Engineer: The target is an IS4 family transposase from Paraburkholderia.

Target sequence: MFWLTMISRCAPQAPAEAAFTPTEIELLERIVPDLPLTAQAPPLLRNLIKVARLGGYLGRASDAPPGNTVVWRGMRRLTDIQLGYELALNRSG

Starting nanobody, numbered sequentially along its chain: DVQLQESGGGLVQAGGSLRLSCAASGSTGSINFMGWWRQAPGKEREFVARIVGGELTALADSVKGRFTISIDSAENTLALQMNRLKPEDTAVYYCFAVDTRVYWGQGTQVTVSS

In silico complex, binder last:
């Protein structure tokens, strides 16, 4: 029997697969080029920034980290792009 | 900082259901990108489900149609409804949250007997 223990764990590095599906990762790599300042970011953060940029985040050196609104907007756009991508694959196949 | 606490794990027979919950505390008002990982004995941690903004969901292919991820807005808790459980779903389930860093809890054990 396991009772939950309240322990917060945190990492600045994580693989992209921790929070994104393989298709999402592939699409982000194809659609959103890296910026020089973010190309060295850990893979999860790098992809989060790409999603935010789809949602309007500019990613300038002086900008705060992307907020919830641009991330949500970017995820919505990525979801629509993925639907179109998958429909095109089914049409070919 | 963000602190995550999972609950709802346990032992269940194949075909059964469990509902996991994840309570977030600390700087939670700014985080709405959350999900679940799981790790079976001897396996690498794997993605199960993710929700963004309380509505944009993604699930691993192995759980689609059986698991549902949601946010209880009244309690500000993340939930994972797991139906038609299989022995393969046996794992420690971790709640995770993302801002520019990744946070996760201690995990809750789910054991599905045949």
């Amino acid at each position: 029997m396991f009772w939950l223990t309240m322990i917060s764990r945190c990492a600045p590095q994580a693989p992209a697969e921790a929070a994104f599906t393989p298709t999402e990762i592939e699409l982000l790599e194809r659609i959103v080029p890296d910026l020089p300042l973010t190309a060295q970011a850990p893979p999860l953060l790098r992809n989060l920034i790409k999603v935010a940029r789809l949602g309007g985040y500019l990613g300038r050196a002086s900008d705060a980290p992307p907020g919830n609104t641009v991330v949500w907007r970017g995820m919505r756009r990525l979801t629509d792009i993925q639907l179109g991508y998958e429909l095109a694959l089914n049409r070919s196949g | 900082d963000v602190q995550l606490q999972e609950s709802g794990g346990g032992l269940v027979q194949a075909g059964g259901s469990l509902r996991l919950s994840c309570a977030a505390s600390g700087s939670t008002g700014s985080i709405n990108f959350m999900g679940w990982w799981r790790q079976a004995p001897g396996k690498e941690r794997e993605f199960v489900a993710r929700i963004v903004g309380g509505e944009l969901t993604a699930l691993a292919d192995s759980v689609k149609g059986r698991f549902t991820i949601s946010i209880d807005s009244a309690e500000n808790t993340l939930a994972l409804q797991m139906n038609r459980l299989k022995p393969e779903d046996t794992a420690v389930y971790y709640c995770f949250a993302v801002d520019t860093r990744v946070y996760w809890g201690q995990g809750t054990q789910v054991t599905v007997s045949s």

Analyst: Every structure and outcome here is a computed prediction, unconfirmed by experiment.

Engineer: The first mutant carries R50K, D99S and R101I. Binder Arg50, in CDR2, forms a salt bridge with target Glu24 and a hydrogen bond to the target's Ala19 backbone. In CDR3, Asp99 grazes target Leu48 and Arg101 rests against target Cys10.

Analyst: The predicted effect is strongly negative, so the start remains the running best. No reliable pose emerges. Shortening Arg50 may weaken a polar anchor, but any of the edits could be responsible.

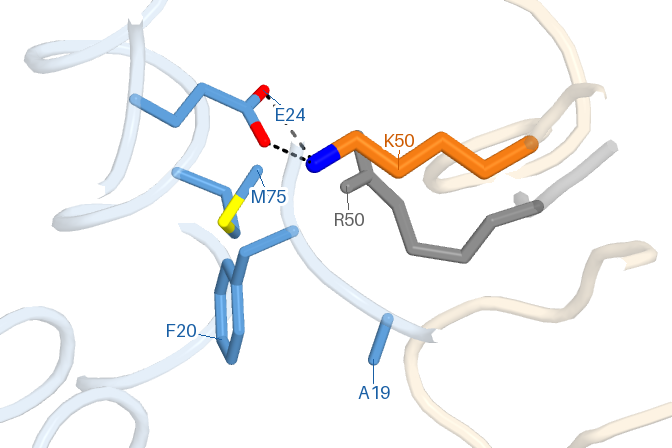
R50K is shown with target Ala19, Phe20, Glu24 and Met75, with the old side chain gray, the new one orange and target residues blue. Here and below, any dashes link polar atoms that lie close in one sampled model; only those that persist from model to model count as bonds in the text.

Engineer: What about E55N with Y103S? Binder Glu55 brushes target Trp72, and binder Tyr103 lies against target Cys10.

Analyst: The pair is predicted to be very damaging and is dropped. The binder cannot be placed confidently, so lost charge or aromatic packing is only a guess at the cause.

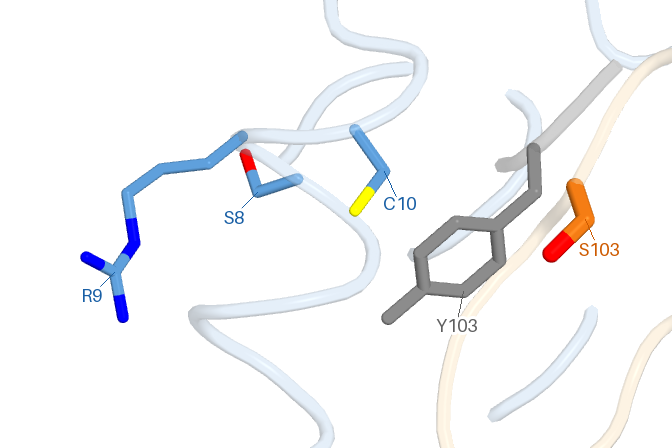
Y103S is shown with target Ser8, Arg9 and Cys10.

Engineer: And I31L, N32A and R101Y? In CDR1, Ile31 skims target Asn68 and Asn32 packs against it, while binder Arg101 meets target Cys10.

Analyst: These are expected to reduce affinity sharply, and the start stands. With no dependable pose, contacts cannot explain the loss.

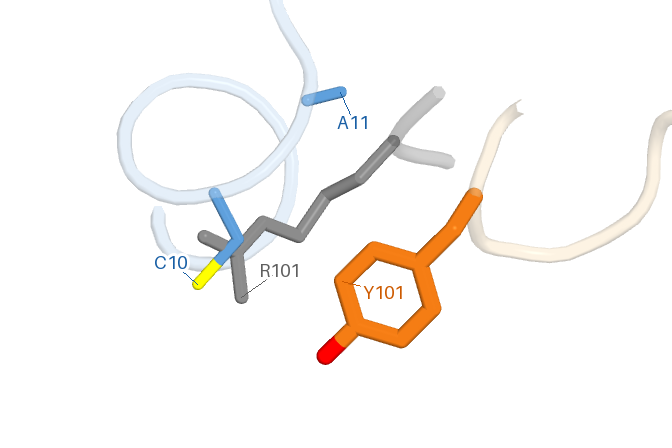
R101Y appears beside target Cys10 and Ala11.

Engineer: How do G29D, S30V and E55I fare? Binder Gly29 grazes target Asn68, binder Ser30 hydrogen-bonds to it through its backbone, and binder Glu55 brushes target Trp72.

Analyst: Their predicted effect is strongly negative, and none is kept. The pose is uncertain. Replacing glycine and adding branched side chains might distort the loops.

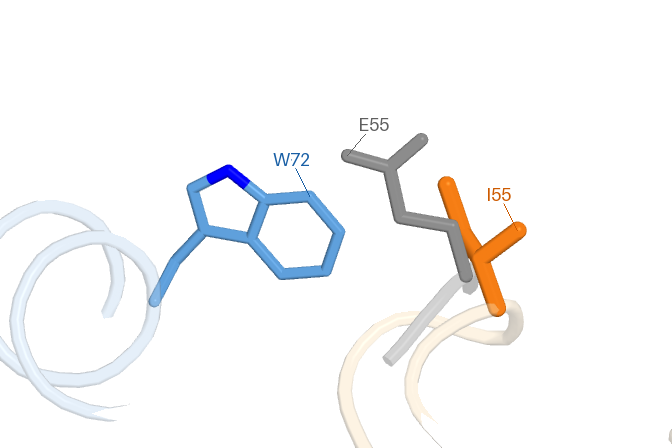
E55I appears beside target Trp72.

Engineer: Take I31V with F96M. Binder Ile31 skims target Asn68, and Phe96 in CDR3 sits against target Ala19.

Analyst: This mutant is predicted to be very damaging and is set aside. The pose shifts: binder Val31 still skims target Asn68, but binder Met96 only brushes target Ala18. Flexible methionine may support this patch less well than a flat ring.

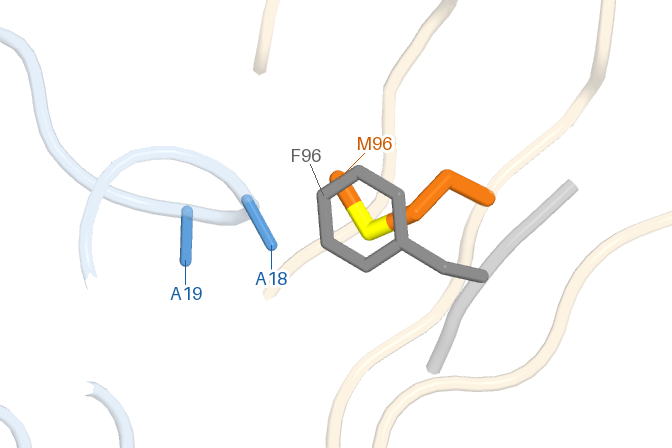
F96M is shown with target Ala18 and Ala19.

Engineer: What of F33L and R50I? Binder Phe33 nestles among target Ala19, Phe20, Leu48 and Val71, and binder Arg50 bonds to target Ala19 and Glu24.

Analyst: They are expected to reduce affinity greatly, so neither stays. There is no trustworthy pose, though isoleucine's inability to make arginine's polar bonds is a plausible cause.

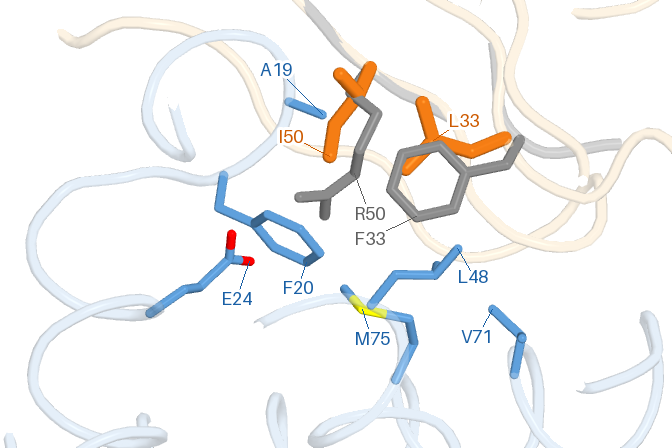
F33L and R50I are laid onto the earlier pose, near target Ala19, Phe20, Glu24 and Val71.

Engineer: Suppose R50Y comes with G53R, replacing that same arginine and a binder glycine that grazes target Trp72.

Analyst: The predicted effect is strongly negative, and both are dropped. The binder docks differently, with its Tyr50 against target Tyr85 and Ala88. Its Arg53 bonds to the backbone of target Ile31 and contacts target Leu54 and Ile81. These contacts apparently cannot replace the original ones.

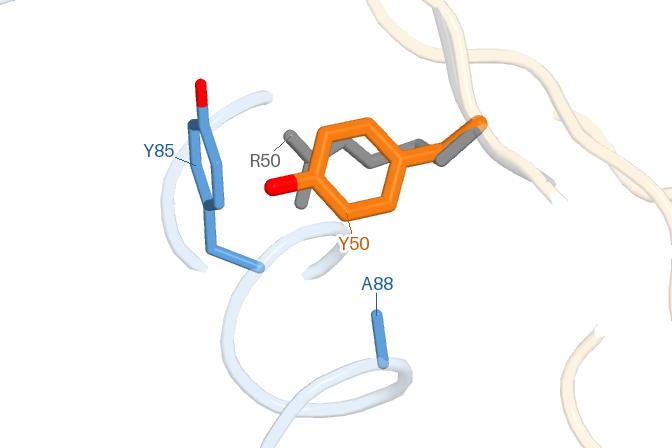
R50Y is shown near target Tyr85 and Ala88, with the old binder laid onto the new pose.

Engineer: And A58K with R101Y? Binder Ala58 lightly contacts target Thr21 and Glu24, and binder Arg101 rests on target Cys10.

Analyst: The pair is predicted to be very damaging and is not kept. Binder Lys58 meets target Thr21 and binder Tyr101 meets target Ile7, but the pose shifts, breaking hydrogen bonds to the target backbone at Ala11 and Ala18. Those losses may outweigh the new packing.

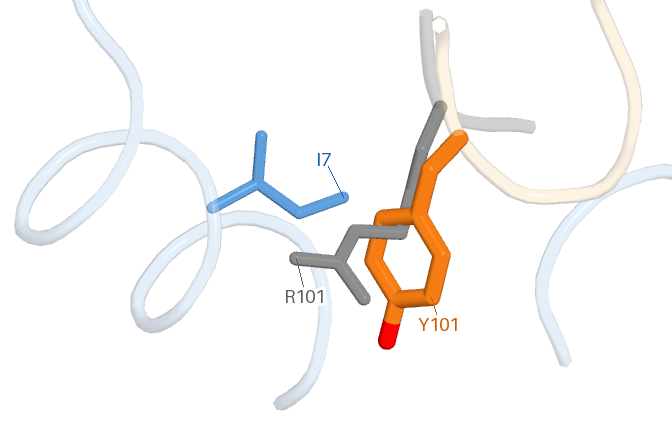
R101Y is shown near target Ile7, with the old binder laid onto the new pose.

Engineer: Consider F33P, V98I and V102N. Binder Phe33 fills the patch around target Phe20. Binder Val98 and Val102 touch target Leu44, and Val102 also contacts target Ala14 and pairs backbones with target Ala11.

Analyst: These edits are expected to reduce affinity steeply and are discarded. No convincing pose forms. Proline may bend CDR1, and polar asparagine may suit the nonpolar surface poorly.

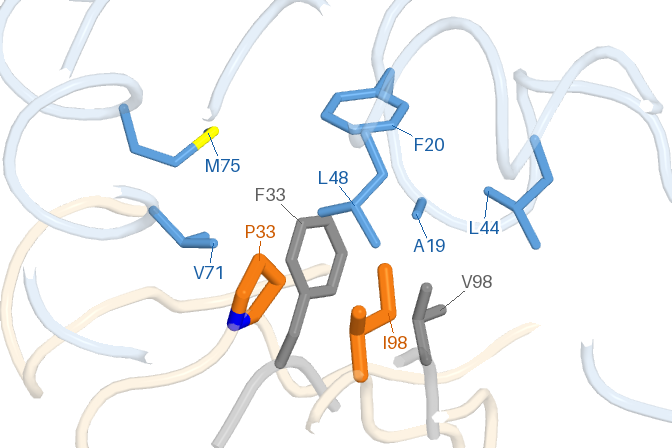
F33P and V98I appear among target Ala19, Phe20, Leu44, Leu48 and Val71.

Engineer: What about G53S with V102R? Binder Gly53 grazes target Trp72, and binder Val102 sits against target Ala14 and Leu44.

Analyst: The predicted effect is strongly negative, leaving the start in place. The pose is unresolved, but a long, charged arginine may not fit where valine did.

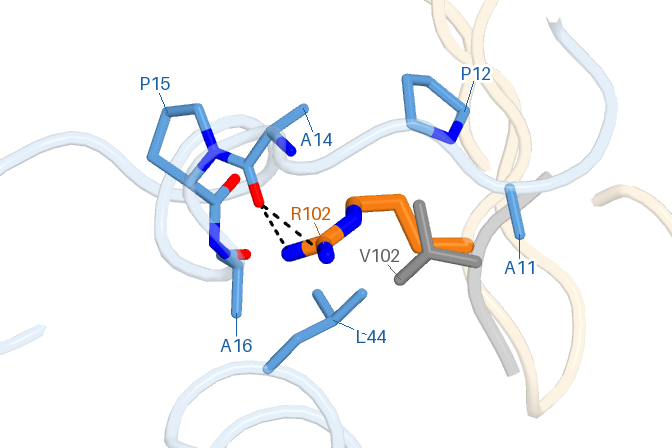
V102R is shown with target Ala11, Pro12, Ala14 and Leu44.

Engineer: How about G29S and N32K? Binder Gly29 grazes target Asn68, and binder Asn32 packs against it.

Analyst: The pair is predicted to be advantageous and becomes the running best. Binder Ser29 takes over from Ser30 in making a backbone hydrogen bond to target Asn68. Binder Lys32 lies along target Leu48, Gly67, Asn68 and Val71, hydrogen-bonds to that asparagine and adds a backbone hydrogen bond to target Trp72. Lysine's long carbon chain and polar tip probably suit this mixed surface, though either edit could contribute.

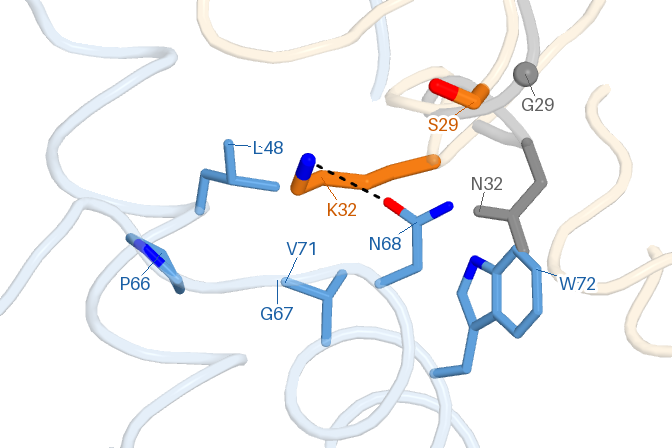
N32K and G29S appear with target Leu48, Gly67, Asn68, Val71 and Trp72.

Engineer: On that background, what do S30T and R50K do? Binder Ser30 now just brushes target Asn68, while binder Arg50 still holds target Ala19 and Glu24.

Analyst: They are expected to reduce affinity greatly and are dropped. Both new residues keep the old contacts, so these do not explain the result. Elsewhere, hydrogen bonds to target Ser8 and Trp72 disappear.

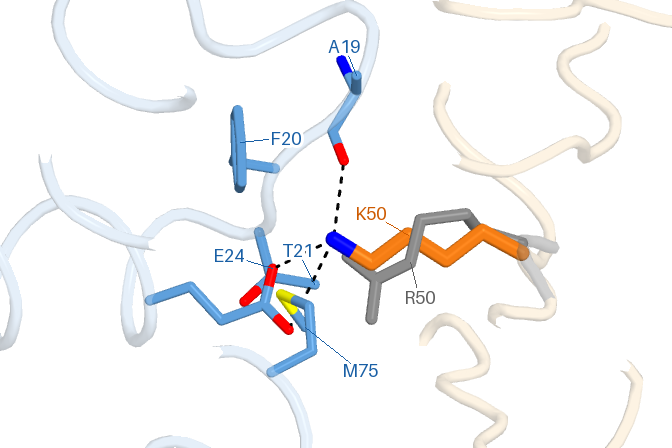
R50K is shown with target Ala19, Phe20, Thr21 and Glu24.

Engineer: And R50W with F96S? Binder Arg50 bonds to target Glu24 and Ala19, and binder Phe96 covers that alanine.

Analyst: This is predicted to be very damaging, so the running best holds. No pose is credible. Losing both polar bonds and ring packing around target Ala19 is a likely reason.

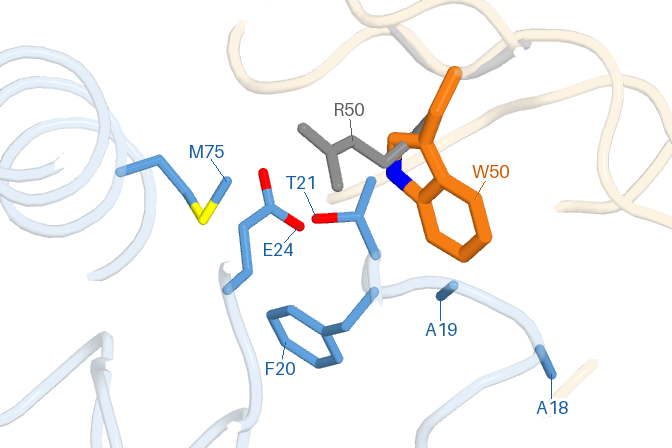
R50W is laid onto the earlier pose, near target Ala18, Ala19, Phe20 and Glu24.

Engineer: Take F33I, A58L and T100L. Binder Phe33 contacts target Ala19, Phe20, Leu48, Val71 and Met75. Binder Ala58 skims target Thr21, and Thr100 in CDR3 meets target Leu45.

Analyst: The predicted effect is positive, and all three carry forward. Binder Ile33 packs only against target Phe20, binder Leu58 still skims target Thr21, and binder Leu100 spans target Leu45 and Pro65. Binder Glu55 and Leu56 also settle against target Trp72. Added nonpolar packing may outweigh the lost ring, but no edit can be credited alone.

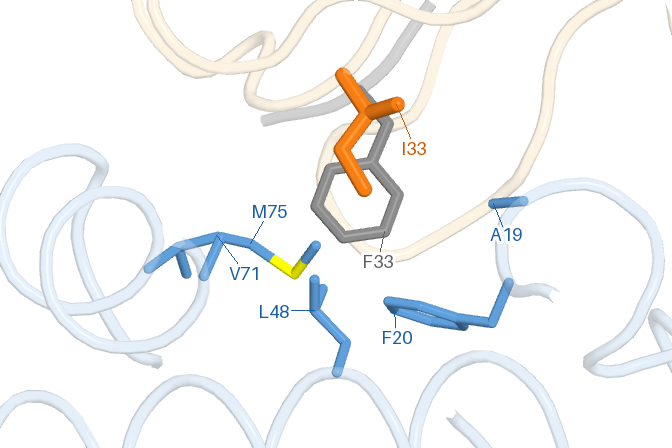
F33I appears among target Ala19, Phe20, Leu48, Val71 and Met75.

Engineer: What of S30H with E55D? Binder Ser30 brushes target Asn68, and binder Glu55 now lies against target Trp72 and hydrogen-bonds to it.

Analyst: They are expected to enhance affinity, giving a new running best. Both positions keep their contacts, so the reason is unclear. Farther away, binder Leu100 reaches target Ile7 and binder Arg101 reaches target Ala11, suggesting a subtly better fit.

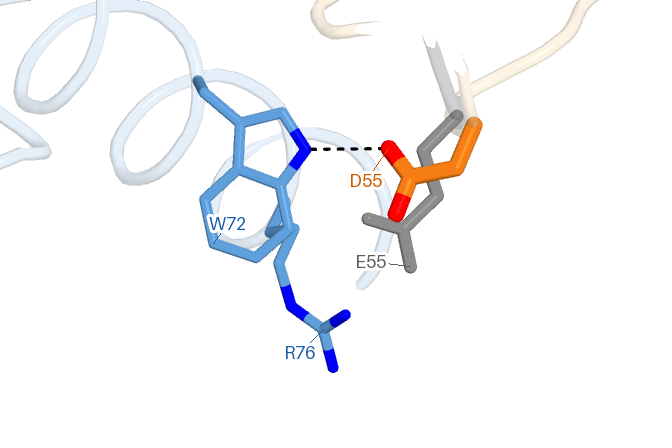
E55D is shown with target Trp72 and Arg76.

Engineer: How do L56G and L100I fare? Binder Leu56 lies across target Trp72, Met75 and Arg76, and binder Leu100 touches target Trp3, Ile7, Leu45, Pro65 and Pro66.

Analyst: The predicted effect is negative, so both leucines stay. Binder Gly56 makes no lasting contact, binder Asp55 lets go of target Trp72, and binder Ile100 misses both target prolines. Thinner packing at either patch could explain it.

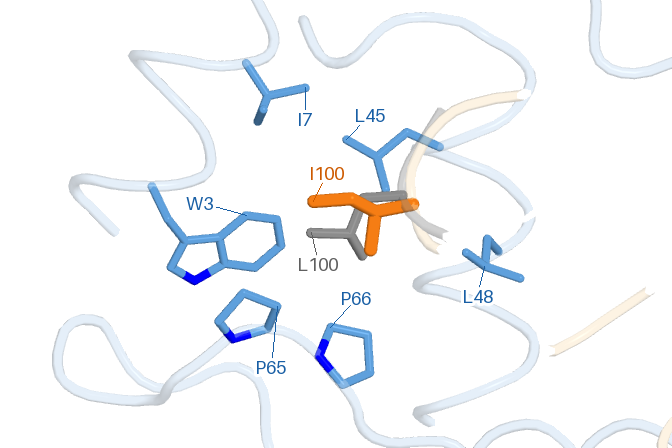
L100I appears with target Trp3, Ile7, Leu45, Pro65 and Pro66.

Engineer: And G53A with L56I? Binder Gly53 grazes target Trp72, while binder Leu56 covers target Trp72, Met75 and Arg76.

Analyst: The pair is predicted to be very damaging and is dropped. Binder Ile56 keeps leucine's partners. Binder Ala53 now presses on target Trp72, but binder Val52 loses that ring, and CDR1 loses hydrogen bonds to target Asn68. The added methyl or altered branching may nudge the loops out of place.

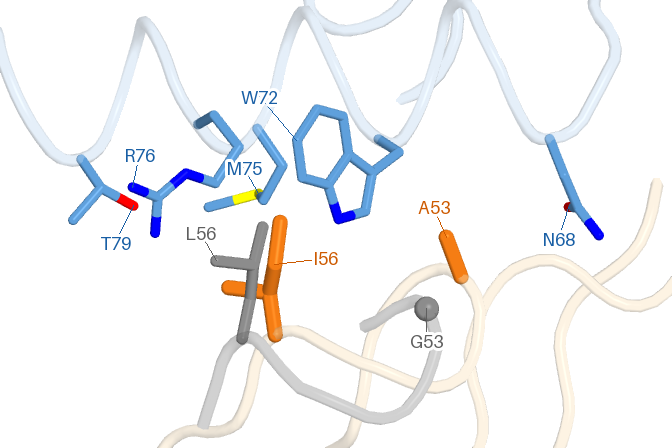
L56I and G53A are shown with target Asn68, Trp72, Met75 and Arg76.

Engineer: What about D99N with L100S? Binder Asp99 grazes target Leu48, and binder Leu100 occupies the patch around target Trp3, Leu45 and Pro65.

Analyst: These are expected to reduce affinity and are not kept. Binder Asn99 still grazes target Leu48, while binder Ser100 only skims target Leu44, Leu45 and Leu48. Serine is probably too small and polar for this patch.

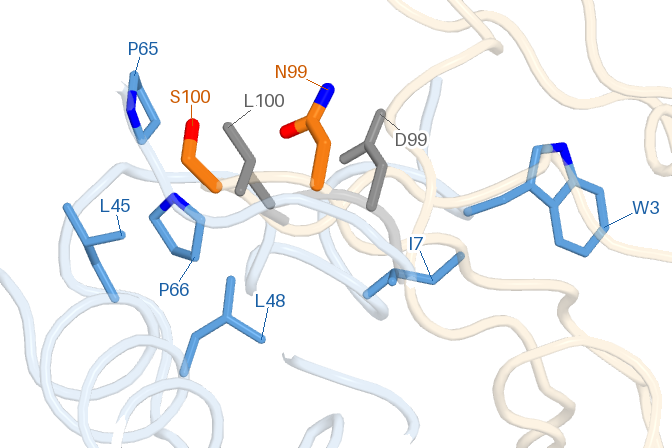
L100S and D99N appear with target Trp3, Ile7, Leu45, Leu48 and Pro65.

Engineer: Consider R50T and L100F. Binder Arg50 bonds to target Ala19 and Glu24, and binder Leu100 fills that same nonpolar patch.

Analyst: The predicted effect is strongly negative, and the running best is unchanged. The binder finds no reliable placement. Threonine cannot form the salt bridge, and phenylalanine may be too bulky.

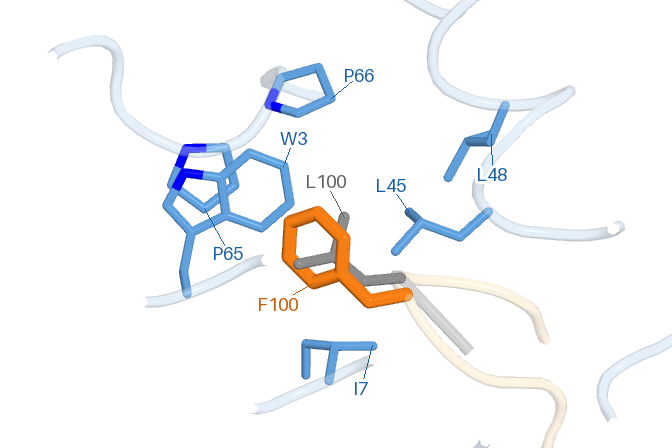
L100F is laid onto the earlier pose, near target Trp3, Ile7, Leu45, Pro65 and Pro66.

Engineer: Which design is best overall?

Analyst: The one carrying G29S, S30H, N32K, F33I, E55D, A58L and T100L. Together these are expected to enhance affinity greatly over the start, and the interface is modelled with confidence.

Final sequence: DVQLQESGGGLVQAGGSLRLSCAASGSTSHIKIMGWWRQAPGKEREFVARIVGGDLTLLADSVKGRFTISIDSAENTLALQMNRLKPEDTAVYYCFAVDLRVYWGQGTQVTVSS

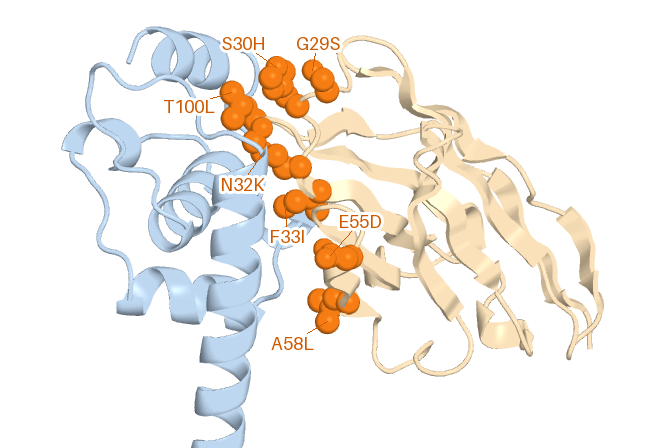
The final complex is shown with the target pale blue, the binder pale orange and side chains that differ from the start as orange spheres.

Engineer: So what does this target want from a binder?

Analyst: The predictions favor polar anchors amid nonpolar packing. The binder's anchors are Arg50 at target Glu24 and Ala19, Ser29 and the long Lys32 at target Asn68, the acidic Asp55 at target Trp72, and framework Trp37 at the target's Ala18 backbone.

For packing, they favor mostly aliphatic binder side chains: Ile33 against target Ala19 and Phe20, Val52 and Leu56 against target Trp72 and Met75, Val98 and Val102 against target Leu44, and Leu100 reaching from target Trp3 to Pro66. Binder Phe96 adds a ring over target Ala19.

They disfavor mutants that replace binder Arg50, even with lysine, enlarge Gly53, remove the Phe96 ring, shrink or rebranch Leu56 or Leu100, or make Val102 polar. Since the edits always come in groups, each single-position preference remains an inference.